Student: How does a small protein grip a site made of an exposed strand edge, aromatic rings and scattered charges? It has to replace the water around those polar groups while covering the greasy ones. The target is a proteinase inhibitor I42 chagasin domain-containing protein from Pandoraea: MDTTGVAWRAALFAVCMLGASTAGASPPFPPDTIEVEAAVGQKVPIWEQSNYSVLCRDLGTPTFELDSKPALGEVTPEWITYTVPVGQRCEQMKFSGMIVWYQAGSTPGTDEVVWTVGFPREFGSRTPGSGEHRVTTKIVIR

The starting minibinder has 67 residues: MTKYYRISDDISAMVEDDDRDGEPTTTVTIVRTEPNEAVIRRSIEFPGPMDDPRRQAREALDIFLGR

Computed backbone of the complex, before any changes:
């Protein structure tokens, strides 16, 4: 019986990372591809995002776009409020965020969805490559 | 310009040039992945250009970790 309270020990920080990007490839900034397990009928969170500045400005509500439809489940966004923890700049201030959920259907198997998270420019900024991130999520439903 | 840092097995950082209304800014994006949790991605904008991406990444990481 595993304890659910194992909570990550933030374990310990691994010393020597092998995550070094190889010279010959543009590494995807993690993660362009994520892998998820879900039980039949389970709803699991797959993504949480919020963005703000150290000048305590909300950088905008994340957006969600479904780029390919999953076959065995559904992906849906939920917009949330992120509260900055006490003890740091902008503490206790609230910024808009988003959780993305995967709702497994009743059929076991593998599923795949491609979706894009973005945040609109609320202050007139326009920088290529900073406003959208496309994610492939591979799901195993058991 | 974009710089990537693998902080640990579970945490990575990306530092990129940005701008706001024509003024240079630097955005650090921290991503944490964990086996049984949602991926958490948080972008934190700093005023000014990318001058020391390692320090800027460290600063954002400290904010992300609540330190």
């Amino acid at each position: 019986m595993d304890t659910t309270g194992v909570a990550w020990r933030a374990a310990l920080f691994a010393v020597c990372m092998l995550g070094a990007s190889t010279a010959g490839a543009s590494p995807p900034f993690p993660p362009d591809t994520i892998e998820v397990e879900a039980a039949v009928g389970q709803k699991v969170p797959i993504w949480e995002q919020s963005n703000y500045s150290v000048l305590c400005r909300d950088l905008g509500t994340p957006t969600f776009e479904l780029d390919s439809k999953p076959a065995l489940g559904e992906v849906t966004p939920e917009w949330i409020t992120y509260t900055v923890p006490v003890g740091q700049r902008c503490e206790q201030m609230k910024f808009s965020g988003m959780i993305v959920w995967y709702q497994a259907g009743s059929t076991p198997g593998t599923d795949e969805v491609v979706w894009t998270v973005g945040f609109p420019r609320e202050f007139g900024s326009r920088t290529p490559g900073s406003g959208e991130h496309r994610v492939t999520t591979k799901i195993v439903i058991r | 310009m974009t710089k990537y840092y693998r902080i640990s097995d579970d945490i990575s950082a990306m530092v990129e040039d940005d701008d706001r209304d024509g003024e240079p800014t630097t955005t650090v994006t921290i991503v944490r992945t964990e086996p049984n949790e949602a991926v958490i991605r948080r972008s934190i904008e700093f005023p000014g250009p990318m001058d020391d991406p390692r320090r800027q990444a460290r600063e954002a990481l400290d904010i992300f970790l609540g330190r």

Tutor: We can compare each variant with the current lead, the best design so far. All structures and binding effects here are computed, and only experiments could confirm them.

Student: What's the likely effect of I7W/D18Q, in binder strands 1 and 2?

Tutor: The starting design has no reliable pose, so its contacts are unknown. There is likely no real change in binding. The variant, with an added ring and one less charge, can't be placed either, and the start remains the current lead.

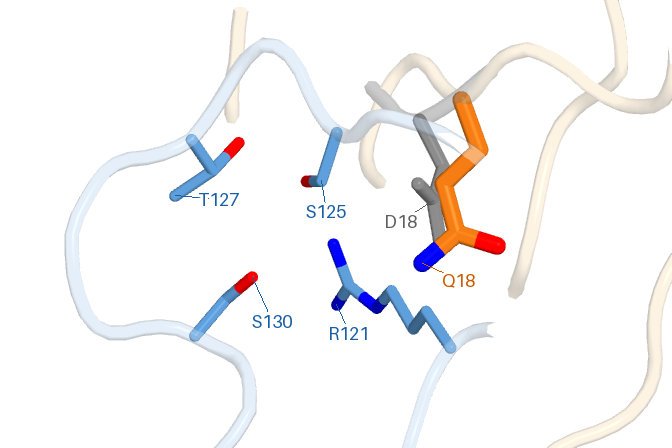
D18Q, old side chain gray and new orange, with target Arg121, Ser125, Thr127 and Ser130 in blue. The close-ups each come from a single predicted structure, whose polar contacts are dashed; the discussion ignores those that don't recur across predictions.

Student: Is S8W/T29L, in strands 1 and 3, something I'd regret ordering?

Tutor: Probably; predicted binding gets worse. Two small hydroxyl side chains become larger and greasier, but without a dependable pose neither can be blamed.

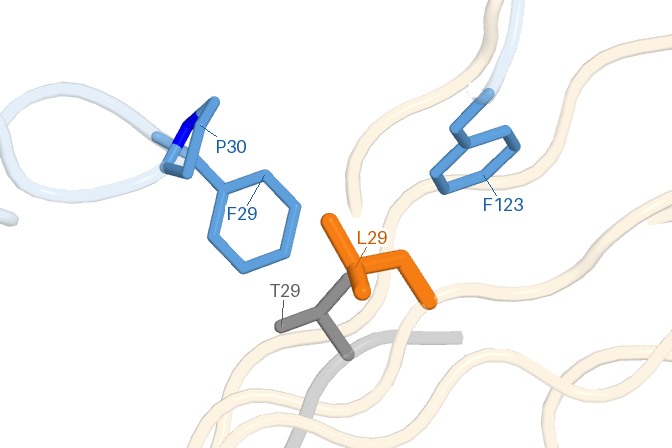
T29L with target Phe29, Pro30 and Phe123.

Student: I'm curious whether R42Y, in strand 4, holds the target more firmly.

Tutor: No, less firmly, by prediction. A positive charge gives way to an aromatic ring, with no trustworthy contacts to explain the loss.

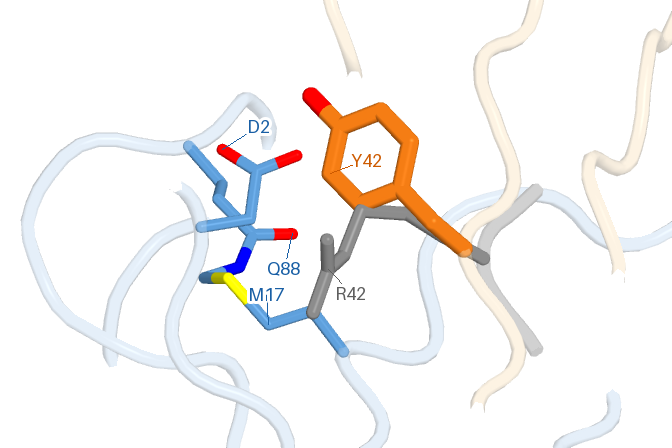
R42Y with target Asp2, Met17 and Gln88, the old binder overlaid on the new pose.

Student: Can E45P, also in strand 4, out-bind the current lead?

Tutor: No, it is predicted to fall short. The pose stays uncertain, though proline lacks the backbone NH used in strand pairing, which may matter.

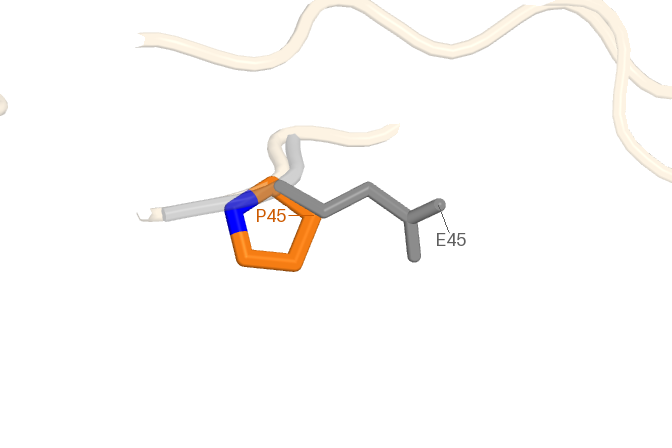
E45P, the old binder overlaid on the new pose, with no target residue near enough to draw.

Student: What would you expect from V39L, earlier in that strand?

Tutor: Weaker binding, likely. There is still no settled pose; perhaps beta-branched valine suits the strand better.

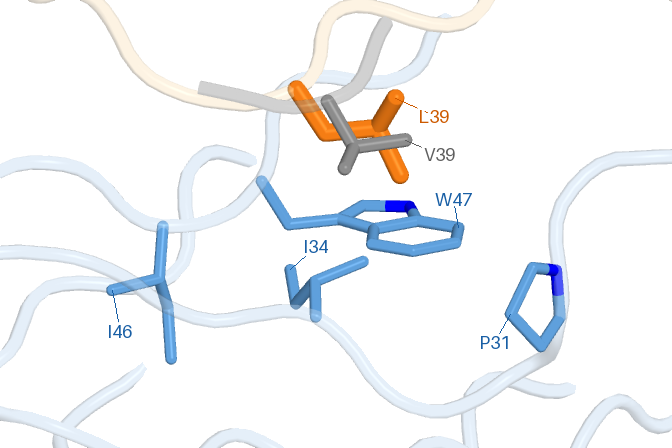
V39L with target Pro31, Ile34, Ile46 and Trp47.

Student: Is D19R/T27V, in strands 2 and 3, a poorer binder than the current lead?

Tutor: No, it is predicted to be better, and both mutations carry forward. A pose now emerges, with binder Arg19 grazing target Glu122 and Phe123, and binder Val27 grazing target Arg121. Reversing the charge near a glutamate may help, as may valine's preference for strands, but the trial doesn't separate them.

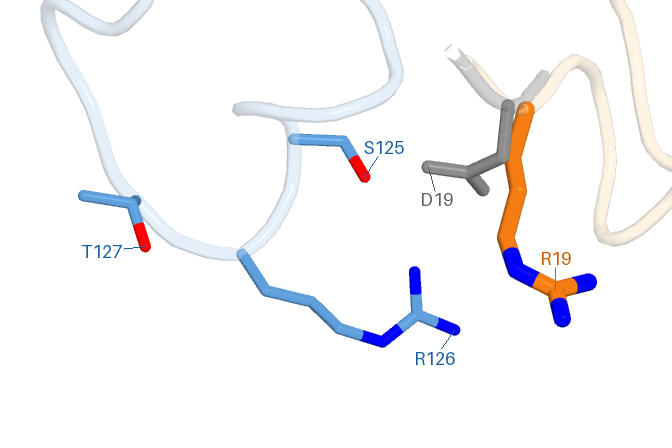
D19R with target Ser125, Arg126 and Thr127.

Student: Binder Ala38, in strand 4, rests against target Pro45, Ile46 and Trp47. What's the likely effect of A38P?

Tutor: Likely a gain in binding, so it joins the current lead. Proline keeps those partners, while binder Thr33 now meets target Pro31 and binder Ile63 meets target Arg89. Its ring may stiffen the backbone in a shape that suits this hydrophobic patch.

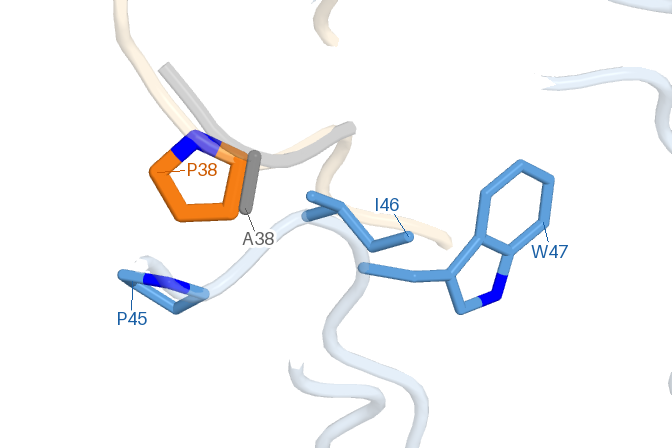
A38P with target Pro45, Ile46 and Trp47.

Student: Binder Ser12, in strand 2, touches target Phe29. Would I regret ordering S12R?

Tutor: Not really; predicted binding is about unchanged, and serine stays. Arginine only brushes target Phe29 and Pro30, the pose shifts, and binder Ile63 leaves target Arg89. The shift may accommodate the long, flexible side chain.

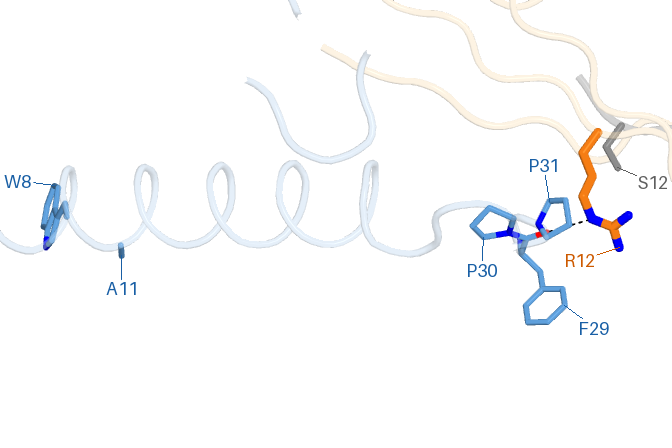
S12R with target Trp8, Phe29, Pro30 and Pro31.

Student: Binder Ser8, in strand 1, just reaches target Ala7. Does S8L leave the target bound more firmly?

Tutor: Yes, more firmly in the model, and it is kept. Leucine has no consistent target contact, but hydrogen bonds appear from binder Glu16 to target Ser130 and binder Arg41 to target His133, while binder Ile63 loses target Arg89. The benefit may be indirect, through how the binder's sheet sits.

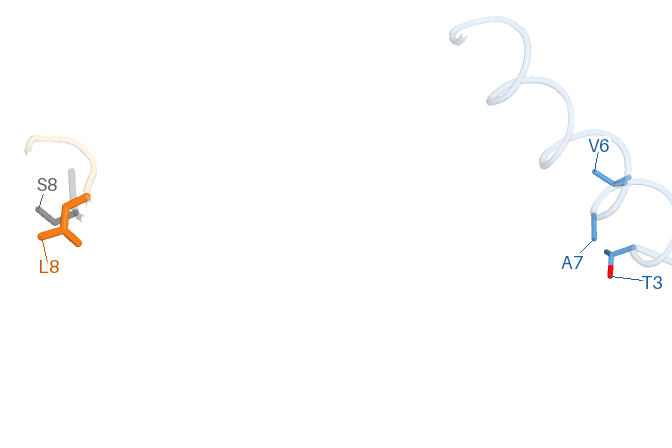
S8L with target Thr3, Val6 and Ala7.

Student: Binder Phe46, in strand 4, lies against target Val54, and binder Gly66, in a loop, skims target Gln88. Can F46V/G66L out-bind the current lead?

Tutor: No, it is predicted to fall far short, with no reliable pose. Losing the ring could remove packing, or replacing glycine could strain the loop; either might be responsible.

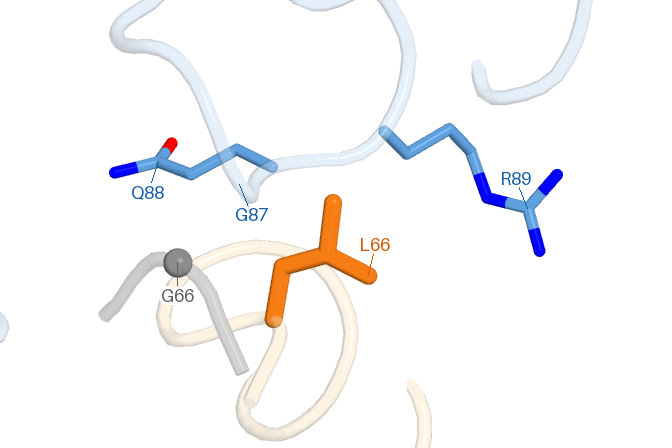
G66L with target Gly87, Gln88 and Arg89.

Student: Met1, at the binder's tip, has no lasting target contact. What would you expect from M1L?

Tutor: Expect much weaker binding. Leucine makes no lasting contact either. Binder Val31 and Val39 gain packing, but binder Ser12 leaves target Pro30, and the hydrogen bonds to target Ser130 and His133 disappear. The contacts don't explain how so mild a swap does this.

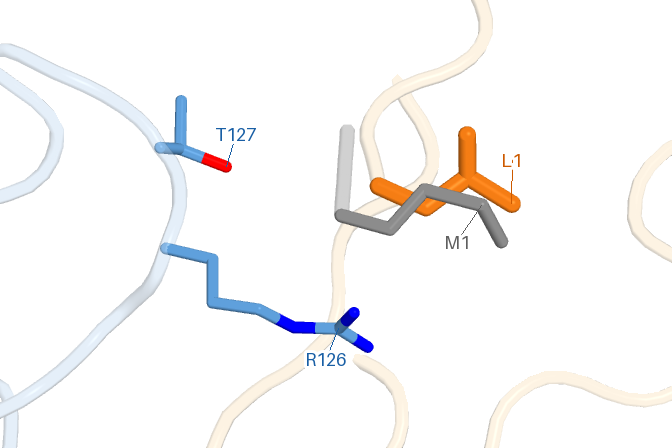
M1L with target Arg126 and Thr127.

Student: Binder Glu45 pairs its backbone with target Tyr52 and Val54 and touches target Ser53 and Leu59. Is E45Y a poorer binder?

Tutor: Yes, far poorer by prediction, and the pose becomes uncertain. Tyrosine, unlike proline, could keep the backbone bonds, so glutamate's shape or charge probably matters too.

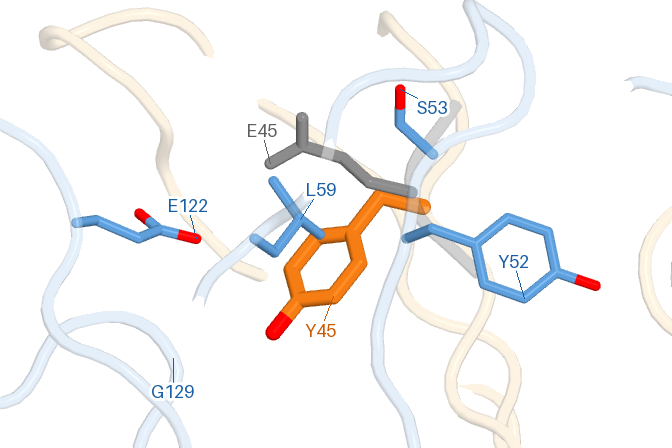
E45Y with target Tyr52, Ser53, Leu59 and Glu122.

Student: Binder Arg42 forms a salt bridge with target Glu48, hydrogen-bonds to target Ser50 and lies against target Tyr52 and Tyr82. What's the likely effect of R42L?

Tutor: Likely a large loss in binding, and no dependable pose remains. Neither leucine nor the earlier tyrosine supplies a positive charge on a long stem, which this acidic, aromatic patch seems to favor.

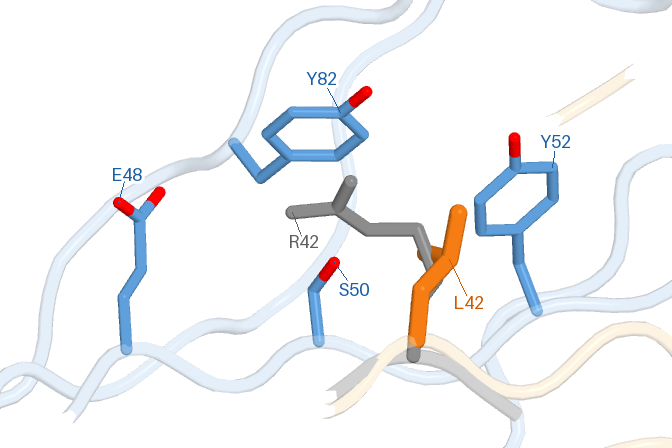
R42L overlaid on the earlier design's pose, with target Glu48, Ser50, Tyr52 and Tyr82.

Student: Binder Arg41 contacts target Trp47 and Gln49, touches and hydrogen-bonds to target His133, and pairs its backbone with target Glu48 and Ser50. Would I regret ordering R41Y?

Tutor: Probably; computed binding gets worse. Tyrosine keeps the packing and backbone bonds and reaches target Pro30, but drops the hydrogen bond to target His133, while binder Ser12 loses that proline. These losses may outweigh new contacts from binder Val31, Val39 and Arg42.

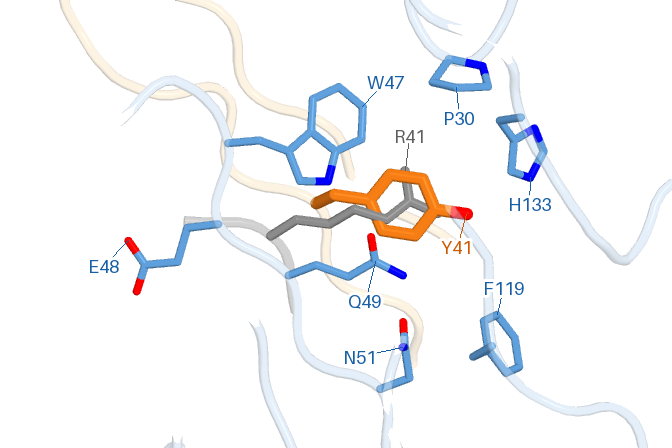
R41Y with target Pro30, Trp47, Gln49 and His133.

Student: Binder Asp18 grazes target Phe123, and binder Phe46 sits on target Val54. I'm curious whether D18S/F46P gives a firmer hold.

Tutor: No, the predicted hold is much less firm, with no credible pose. Proline may distort strand 4. Both trials replacing binder Phe46 fare badly, but neither changes it alone.

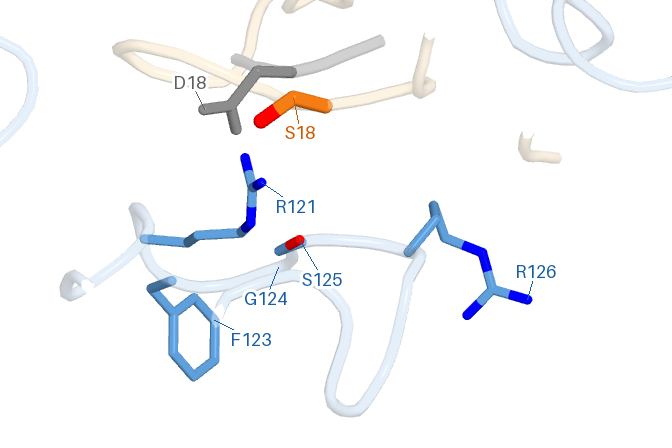
D18S with target Arg121, Phe123 and Arg126.

Student: Binder Thr29, in strand 3, touches target Phe29. Can T29M out-bind the current lead?

Tutor: No, it falls far short in the prediction. Methionine still meets that ring, and binder Asp21, Val31 and Val39 gain contacts. However, binder Ser12, Glu16 and Arg42 lose their contacts with target Pro30, Ser130 and Tyr52, respectively. A longer side chain may nudge the sheet out of position, which would also fit S8W/T29L.

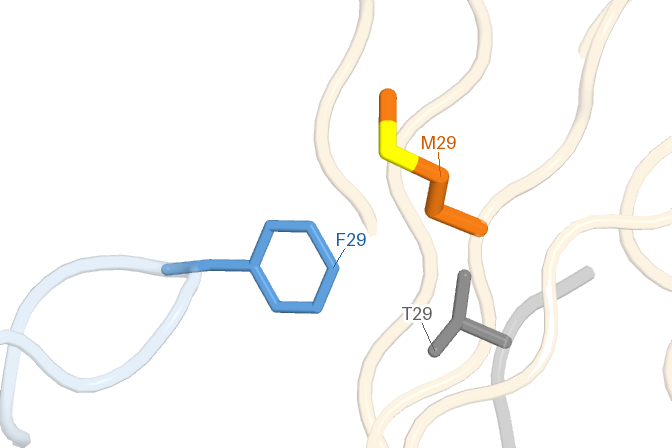
T29M with target Phe29.

Student: In the current lead, Ser12 touches both target Phe29 and Pro30. What would you expect from S12M?

Tutor: Much weaker binding, likely. Methionine keeps only target Phe29, while binder Glu16 loses target Ser130 and binder Val39 loses target Pro31. Greasy bulk may fit poorly against this target loop.

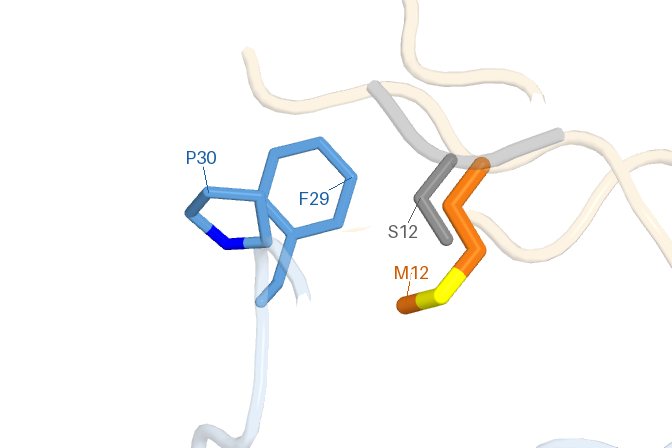
S12M with target Phe29 and Pro30.

Student: Is S12L, replacing that same serine, a poorer binder than the current lead?

Tutor: Yes, it is modelled as far poorer. Leucine holds no steady contact, the pose shifts, and binder Val39 loses target Pro31. Arginine was tolerated in an earlier lead, so the trouble may be hydrophobic bulk more than size alone.

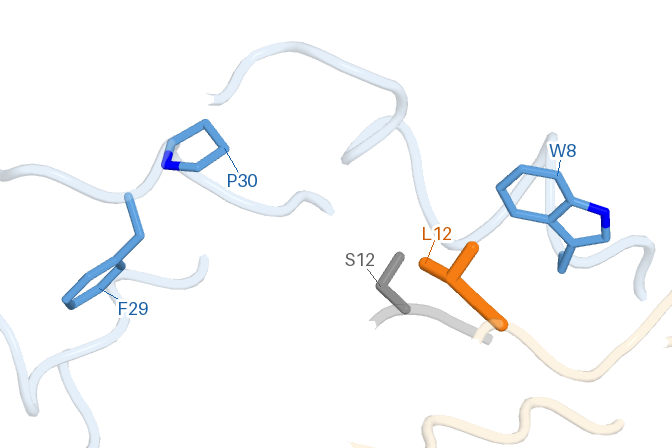
S12L with target Trp8, Phe29 and Pro30.

Student: In binder strand 2, Met14 touches target Phe29, and Arg20 sits near the like-charged target Arg57. What's the likely effect of M14R/R20D?

Tutor: Likely a large loss in binding, with no reliable pose. Aspartate should relieve the repulsion, but putting a charge in place of methionine beside the ring may cost more. Their separate effects are unknown.

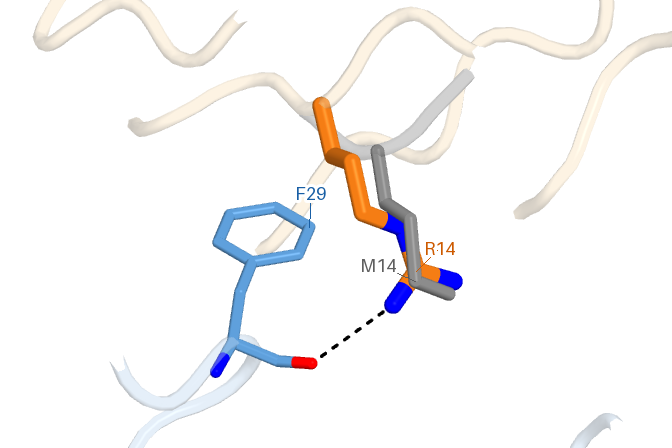
M14R with target Phe29.

Student: Which design is best overall?

Tutor: The one carrying S8L/D19R/T27V/A38P, which has a confidently modelled interface and is predicted to bind far better than the start: MTKYYRILDDISAMVEDDRRDGEPTTVVTIVRTEPNEPVIRRSIEFPGPMDDPRRQAREALDIFLGR

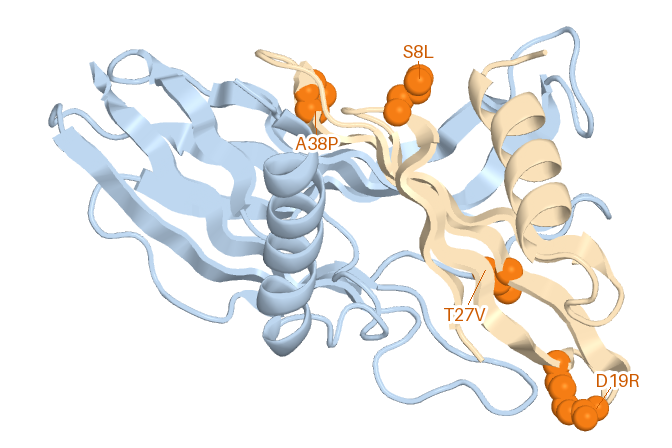
The final complex, target pale blue and binder pale orange, with side chains that differ from the start as orange spheres.

Student: So what does this target want from a binder?

Tutor: The predictions favor extending the target's sheet. Binder Val39, Arg41, Ser43 and Glu45 pair their backbones with the target stretch from Ile46 to Val54. Along that binder strand, they favor proline at 38 against the hydrophobic patch, arginine at 41 for target His133, arginine at 42 for target Glu48, glutamate at 45, and probably phenylalanine at 46.

They also favor a close fit around target Phe29, supplied by binder Tyr4, Ser12, Met14, Thr29 and Val31, with small polar side chains at 12 and 29. Beyond these patches, they favor binder Leu8 and the Arg19/Val27 pair, and keeping Met1 for reasons that are unclear. They argue against larger greasy residues at binder positions 12 and 29, proline in the paired part of strand 4, and trading that strand's charged side chains for hydrophobic or aromatic ones.